Student: The target is a DUF4102 domain-containing protein from Pseudomonadota, with this sequence: MAKQRDKLTDKEVKNATISERLRKLSDGRGLQLWIMPTGAKYWRLEFRHLGRRKLLALGTYPDVSLASARDKADAAPLH

The starting binder is a nanobody: QVQLVESGGGLVQAGGSLRLSCAASGSIAEINLMGWYRQAPGKQRELVATIDSGGSIRYADSVKGRFTISRDNAKNTVYLQMNSLKPEDTAVYYCRHADYTIDDTYEYWGQGTQVTVSS

Where do they meet?

Tutor: With each chain numbered sequentially, the site covers target strands bearing Lys24, Trp34, Met36, Tyr42, Arg44 and Arg53 to Leu55, plus loop residues including Leu22, Pro37 and Thr38. The binder contributes Ile31 and Leu33 from CDR1, Asp52 and Arg58 from CDR2, and Arg96 and Tyr100 to Asp103 from CDR3. Every structure and change in binding here is computed rather than measured.

Student: The starting binder is the current lead. Is binding impaired by S56Q?

Tutor: No, it's predicted to be preserved. In CDR2, Ser56 only grazes the target's Thr38, Ala40 and Tyr42. The longer glutamine rests on Ala40, and binder Ile102 picks up target Glu46, but without clear benefit. We keep the current lead.

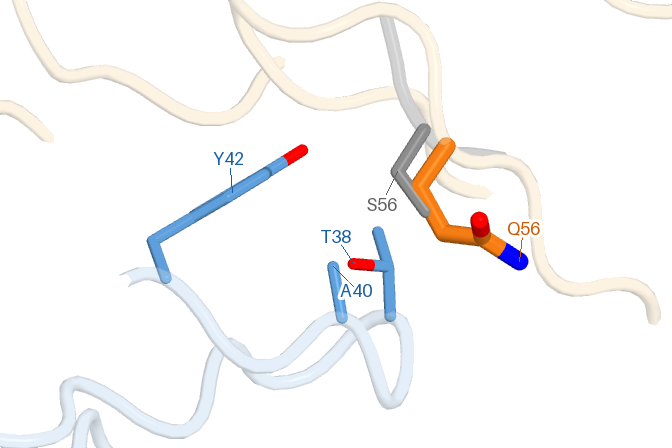
S56Q near target Thr38, Ala40 and Tyr42, with the old side chain gray, the new one orange and target residues blue. Here and below, any dashes link polar atoms that lie close in one sampled model; the description keeps to bonds found in a majority of the models.

Student: How does D52N affect affinity?

Tutor: Predicted affinity falls sharply. Asp52 in CDR2 sits against the target's Met36, Thr38 and Tyr42, hydrogen bonding to the last two. With asparagine, no reliable complex emerges. The shapes are similar, so those hydroxyls probably favor a charged carboxylate with both oxygens accepting hydrogen bonds. Asp52 stays.

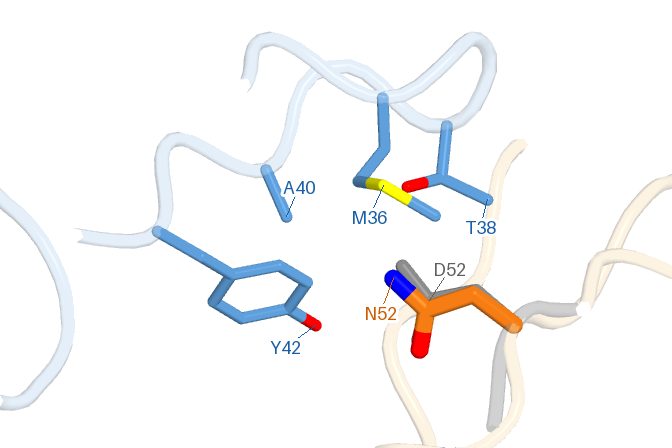
D52N laid onto the earlier design's pose, beside target Met36, Thr38 and Tyr42.

Student: With Y100A and T105P together, is binding increased, decreased or unchanged?

Tutor: Greatly decreased, in the prediction. In CDR3, Tyr100 lies on the target's Leu22, Met36 and Pro37, while Thr105 just brushes Leu22. The variant's placement is uncertain. Alanine removes a ring from a hydrophobic patch and proline constrains the backbone, so either could be responsible. Both are dropped.

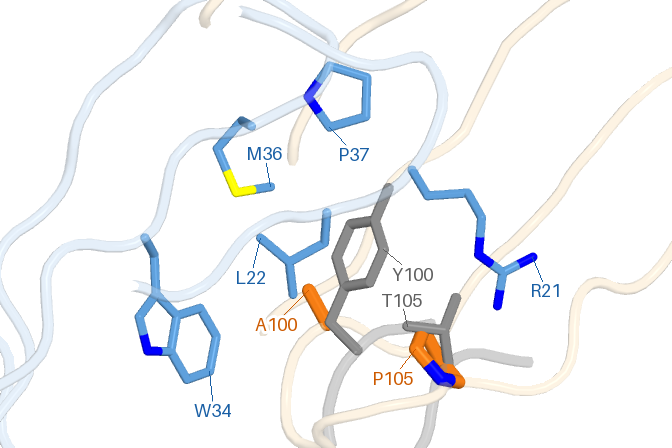
Y100A and T105P with target Leu22, Met36 and Pro37.

Student: Would you expect I31V to destabilise the complex?

Tutor: No, predicted stability is about the same. Ile31 in CDR1 touches the target's Trp34 and Arg44, whereas valine touches Trp34 and Met36. A smaller hydrophobic group apparently serves as well, but gives no reason to change the current lead.

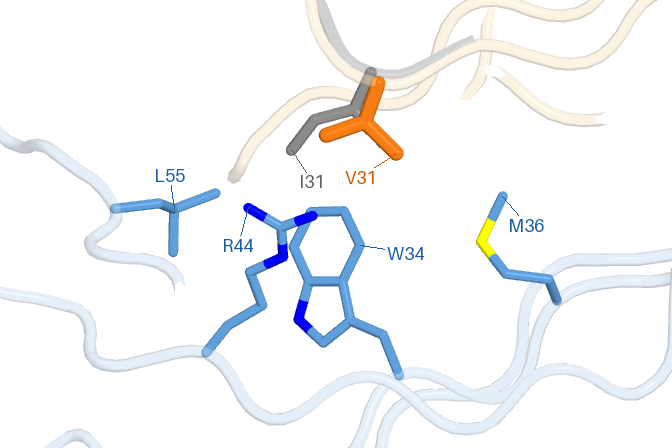
I31V among target Trp34, Met36 and Arg44.

Student: Following I102Y and D103Y, how does the binder compare with the current lead?

Tutor: It's predicted to bind far worse. Like Ile102, Tyr102 keeps a backbone hydrogen bond to the target's Lys24 and contact with Arg53 and Leu55. It trades Lys54 for Glu46 and adds a hydrogen bond to Arg53. Tyr103, however, merely leans on Arg53, where Asp103 forms a salt bridge. The lost charge pairing or the added bulk in CDR3 may be the cost. Neither edit is kept.

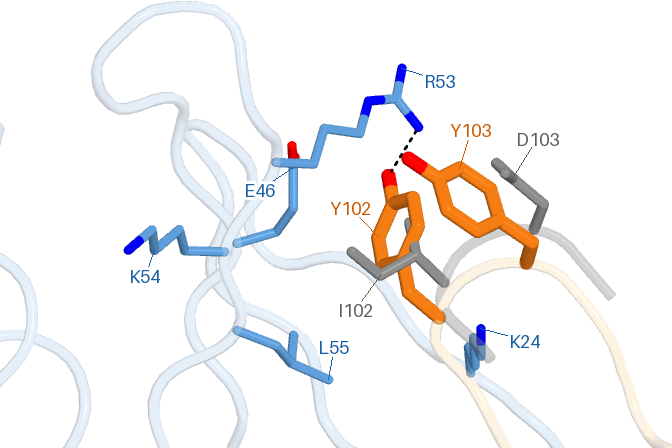
I102Y and D103Y near target Lys24, Glu46, Arg53 and Leu55.

Student: Does Y100P improve binding, or is it a liability?

Tutor: It's a severe predicted liability. Tyr100's fit against the target's Leu22, Met36 and Pro37 gives way to no dependable arrangement. This lone edit shows that the position matters, though proline could bend the loop as well as remove the aromatic surface. Tyr100 stays.

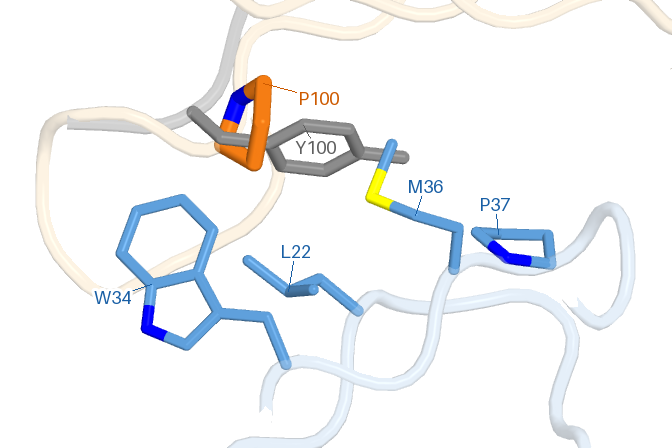
Y100P beside target Leu22, Met36 and Pro37.

Student: Do Y100V and I102N impair binding?

Tutor: Yes, predicted binding is badly impaired, with no credible docking. Valine has less reach than Tyr100 across the target's hydrophobic patch, and asparagine puts a polar group where Ile102 meets target Arg53, Lys54 and Leu55. Their effects can't be separated, and both are discarded.

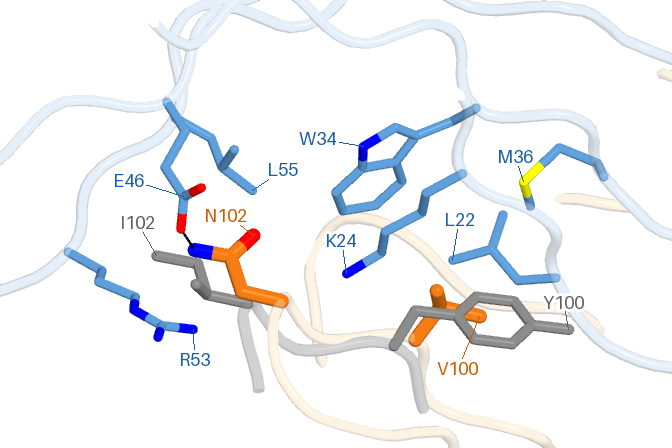
Y100V and I102N with target Leu22, Met36, Arg53 and Leu55.

Student: Evaluate the effect of L33R with Y100F on affinity.

Tutor: Computed affinity drops steeply. Leu33 in CDR1 and Tyr100 both touch the target's Pro37, and the variant has no trustworthy position on the target. Phenylalanine keeps the ring but lacks the hydroxyl, while arginine brings length and charge. We can't conclude that the hydroxyl is essential, but the pair is dropped.

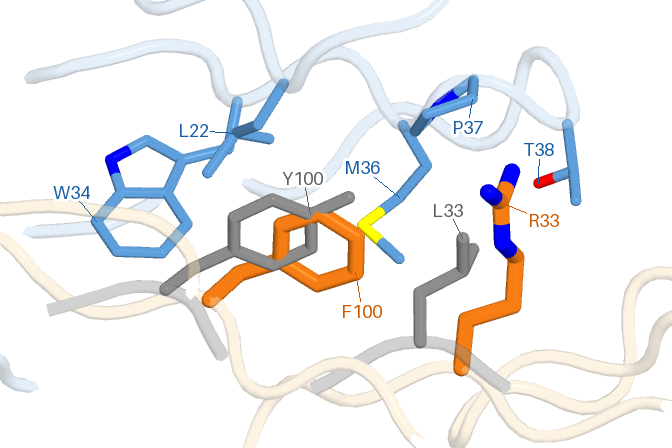
L33R and Y100F around target Leu22, Met36 and Pro37.

Student: How would you classify the effect of I102V on binding?

Tutor: Essentially unchanged, as modelled. Valine still meets the target's Arg53 and Leu55, exchanges Lys54 for Glu46, and makes its backbone hydrogen bond to Arg53 instead of Lys24. A compact, branched hydrophobic group seems sufficient here. The current lead stands.

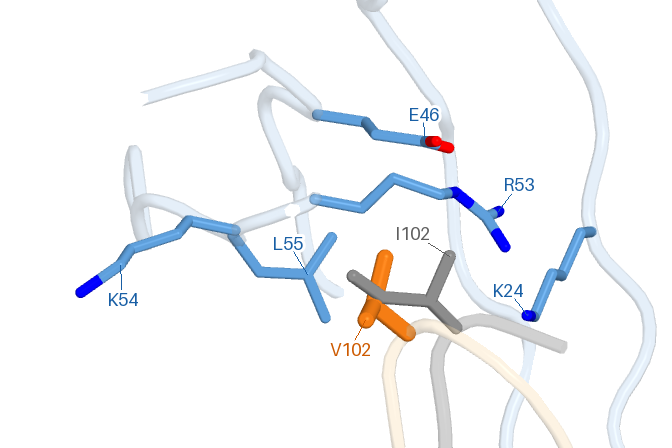
I102V with target Lys24, Glu46, Arg53 and Leu55.

Student: Would G55E and I57N destabilise the complex?

Tutor: No, computed stability hardly moves. Both sit at CDR2's fringe: Gly55 skims the target's Tyr42, Glu55 finds no lasting partner, and residue 57 grazes Thr38 either way. Elsewhere, binder Ile102 gains target Glu46, and binder Thr101 loses its backbone hydrogen bond to target Lys24. Neither edit is adopted.

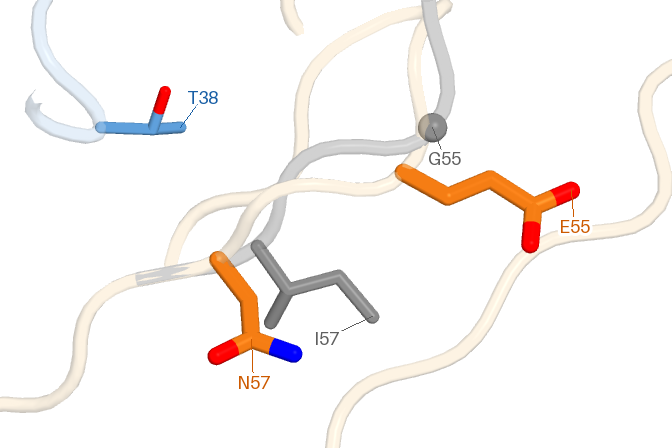
G55E and I57N near target Thr38.

Student: After G54E, how does binding compare with the current lead?

Tutor: It's predicted to be better. Gly54 in CDR2 scarcely reaches the target's Tyr42. Glutamate lies against that ring and forms a salt bridge with target Arg44, while binder Thr50 gains contact with target Thr38. A side chain here probably helps by covering Tyr42, with a charge that suits its neighbor. This variant becomes the current lead.

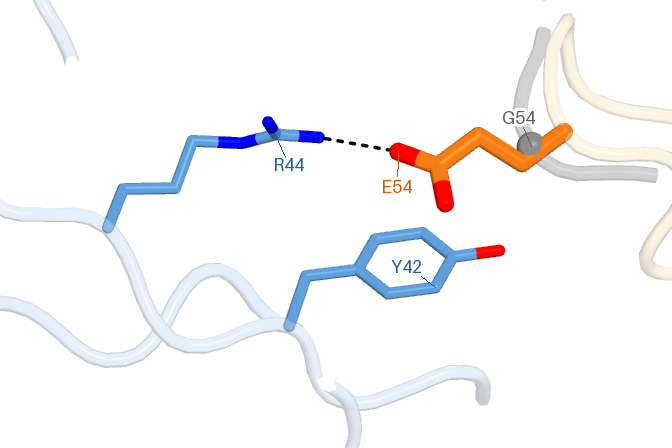
G54E beside target Tyr42 and Arg44.

Student: Are I51Q and S56N an improvement or a liability?

Tutor: A liability, by prediction. CDR2 residue 51 hardly touches the target's Thr38 before or after. Ser56, which hydrogen bonds to Thr38 in the current lead, becomes an asparagine that contacts target Ala40 and bonds to Tyr42. That exchange may be unfavorable, or a polar residue 51 may unsettle the binder's own packing. Neither is carried forward.

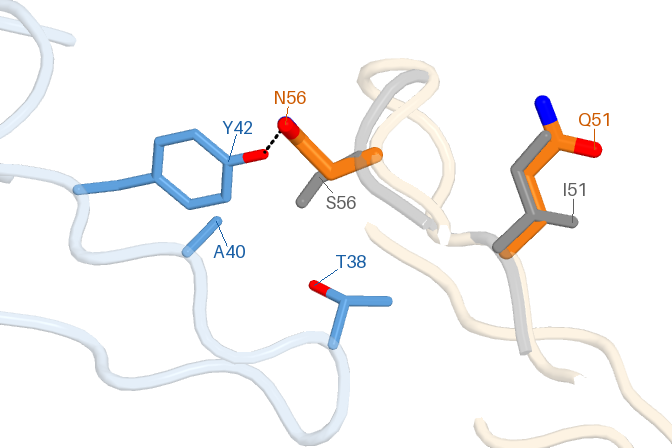
I51Q and S56N near target Thr38, Ala40 and Tyr42.

Student: Is binding impaired by I51V with R58K?

Tutor: No, modelled binding holds. Val51 remains marginal to the target's Thr38. Lys58 still touches Thr38 but lacks Arg58's hydrogen bond to the backbone of target Pro37, and binder Thr50 and Asp52 stop packing against Thr38. Those contacts appear dispensable in this combination, but the current lead is retained.

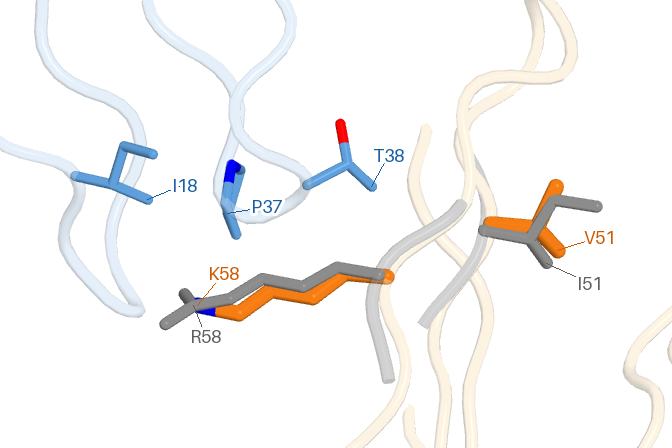
I51V and R58K with target Pro37 and Thr38.

Student: What does T105L do to affinity?

Tutor: It causes a large predicted decrease. Thr105 has no persistent target contact in the current lead, and leucine only brushes target Arg21. Binder Tyr100 regains target Pro37, while binder Thr50 loses target Thr38. These small shifts don't explain the drop; an effect on CDR3's shape is one possibility. Thr105 stays.

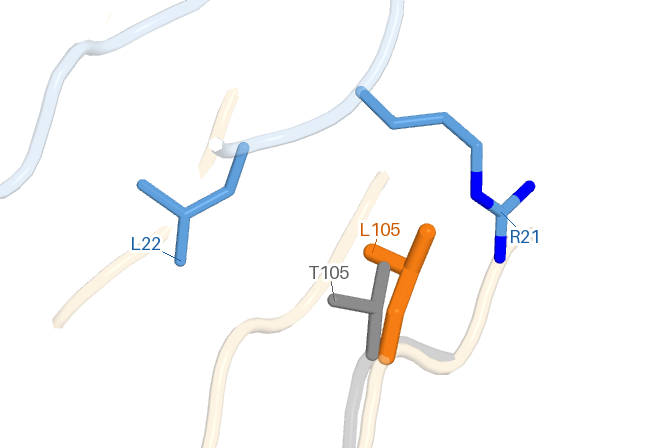
T105L near target Arg21 and Leu22.

Student: Is binding increased, decreased or unchanged by L33D?

Tutor: The prediction is roughly unchanged. Aspartate rests on the target's Pro37 just as leucine does, although binder Asp52 loses contact with target Met36. Position 33 apparently needn't be hydrophobic. With nothing gained, Leu33 remains.

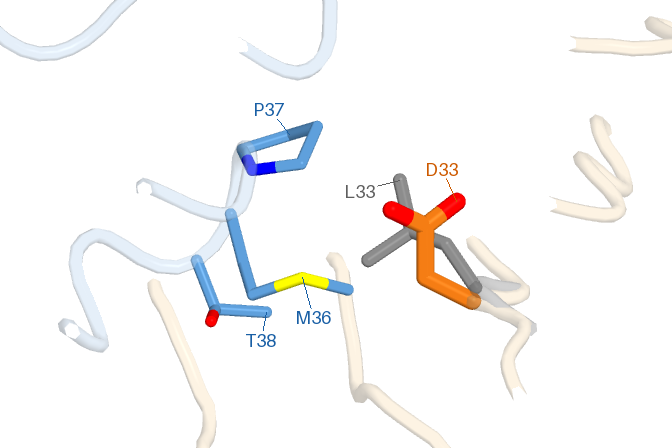
L33D beside target Met36, Pro37 and Thr38.

Student: Would you expect I31L with E54R to destabilise the complex?

Tutor: No, predicted stability stays about level. Leu31 keeps the target's Trp34 and swaps Arg44 for Met36 and Tyr42. Arg54 still covers Tyr42, but the salt bridge to Arg44 is gone. Binder Thr50 and Asp52 lose their hold on target Thr38, while binder Ile102 gains a backbone hydrogen bond to target Arg53. Covering Tyr42 may matter more than charge, or the new contacts may compensate. The current lead stays.

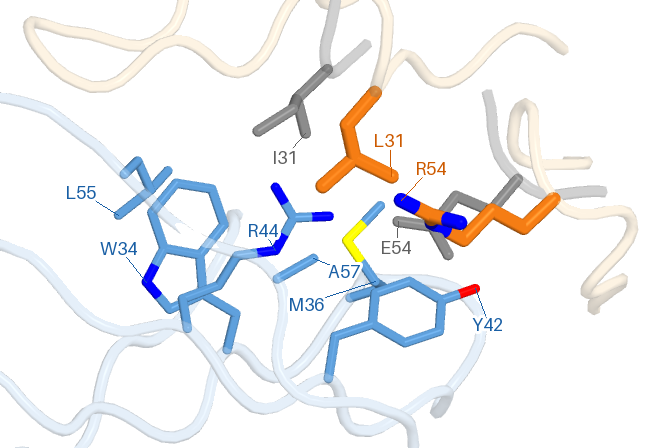
I31L and E54R among target Trp34, Met36, Tyr42 and Arg44.

Student: Following L33D and Y100D, how does the binder compare?

Tutor: Its predicted binding is much worse than the current lead's, with no convincing placement. Leu33 otherwise meets the target's Pro37, and Tyr100 its Leu22 and Met36. Since L33D alone is tolerated, suspicion falls on Y100D, which puts a small charged group at a hydrophobic patch. The pair is discarded.

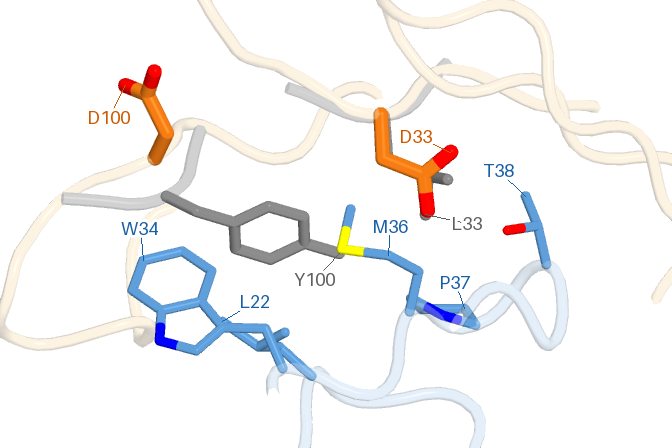
L33D and Y100D laid onto the earlier design's pose, near target Leu22, Met36 and Pro37.

Student: Do R58G and Y100L help binding, or hurt it?

Tutor: They're predicted to hurt it greatly, leaving the bound arrangement unresolved. Glycine removes the side chain that meets the target's Pro37 and Thr38, and leucine can't reproduce Tyr100's flat ring against target Leu22 and Met36. That fits the other Tyr100 replacements, though R58G may contribute. Both are left behind.

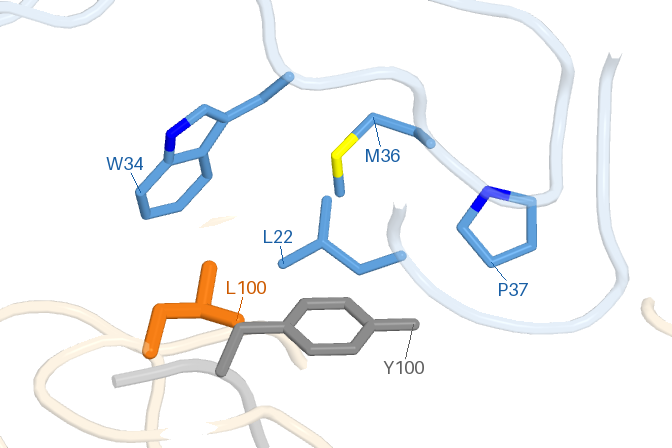
Y100L with target Leu22, Trp34, Met36 and Pro37.

Student: Is binding impaired by I31Y with S56G?

Tutor: Not at all; predicted binding is enhanced. Tyr31 keeps Ile31's contacts with the target's Trp34 and Arg44 and extends to Leu55. Gly56 replaces serine's hydrogen bond to target Thr38 with a backbone bond to Tyr42. Binder Tyr100 gains target Trp34, while binder Arg96 loses its bond to target Glu20's backbone. Broader aromatic packing and a closer backbone fit could each help, so the credit can't be divided. This becomes the current lead.

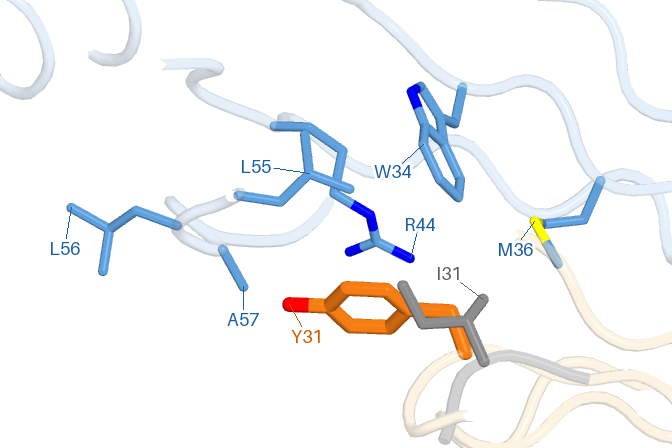
I31Y among target Trp34, Arg44 and Leu55.

Student: Which design is best overall?

Tutor: That one, carrying I31Y, G54E and S56G. It's predicted to bind far better than the starting nanobody, with a confidently modelled interface.

Its sequence is: QVQLVESGGGLVQAGGSLRLSCAASGSIAEYNLMGWYRQAPGKQRELVATIDSEGGIRYADSVKGRFTISRDNAKNTVYLQMNSLKPEDTAVYYCRHADYTIDDTYEYWGQGTQVTVSS

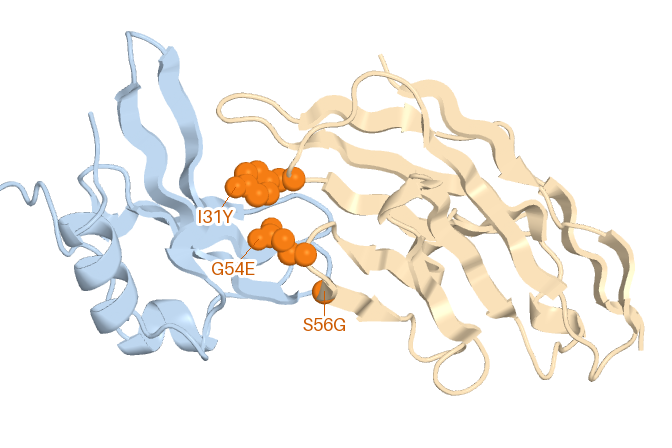
The final complex, with the target pale blue, the binder pale orange and side chains that differ from the start as orange spheres.

Student: So what does this target want from a binder?

Tutor: The predictions favor an aspartate at binder position 52, accepting hydrogen bonds from the target's Thr38 and Tyr42, and a tyrosine at 100, covering its Leu22, Trp34 and Met36. Every variant replacing either fares far worse, although most edits at 100 come paired with another.

They also favor a side chain at 54 that lies on target Tyr42, with glutamate able to pair with Arg44. Position 31 accepts several hydrophobic residues against target Trp34, and does best as tyrosine alongside Gly56. In CDR3, they support isoleucine or valine at 102 against target Arg53 and Leu55, and keeping Asp103 opposite Arg53.

Binder positions 33, 55 and 57 show some latitude, and 58 accepts lysine alongside Val51. The predictions argue against asparagine at 52, replacing Tyr100, tyrosines at both 102 and 103, Gln51 with Asn56, and leucine at 105, even though that position sits at the very edge of the interface.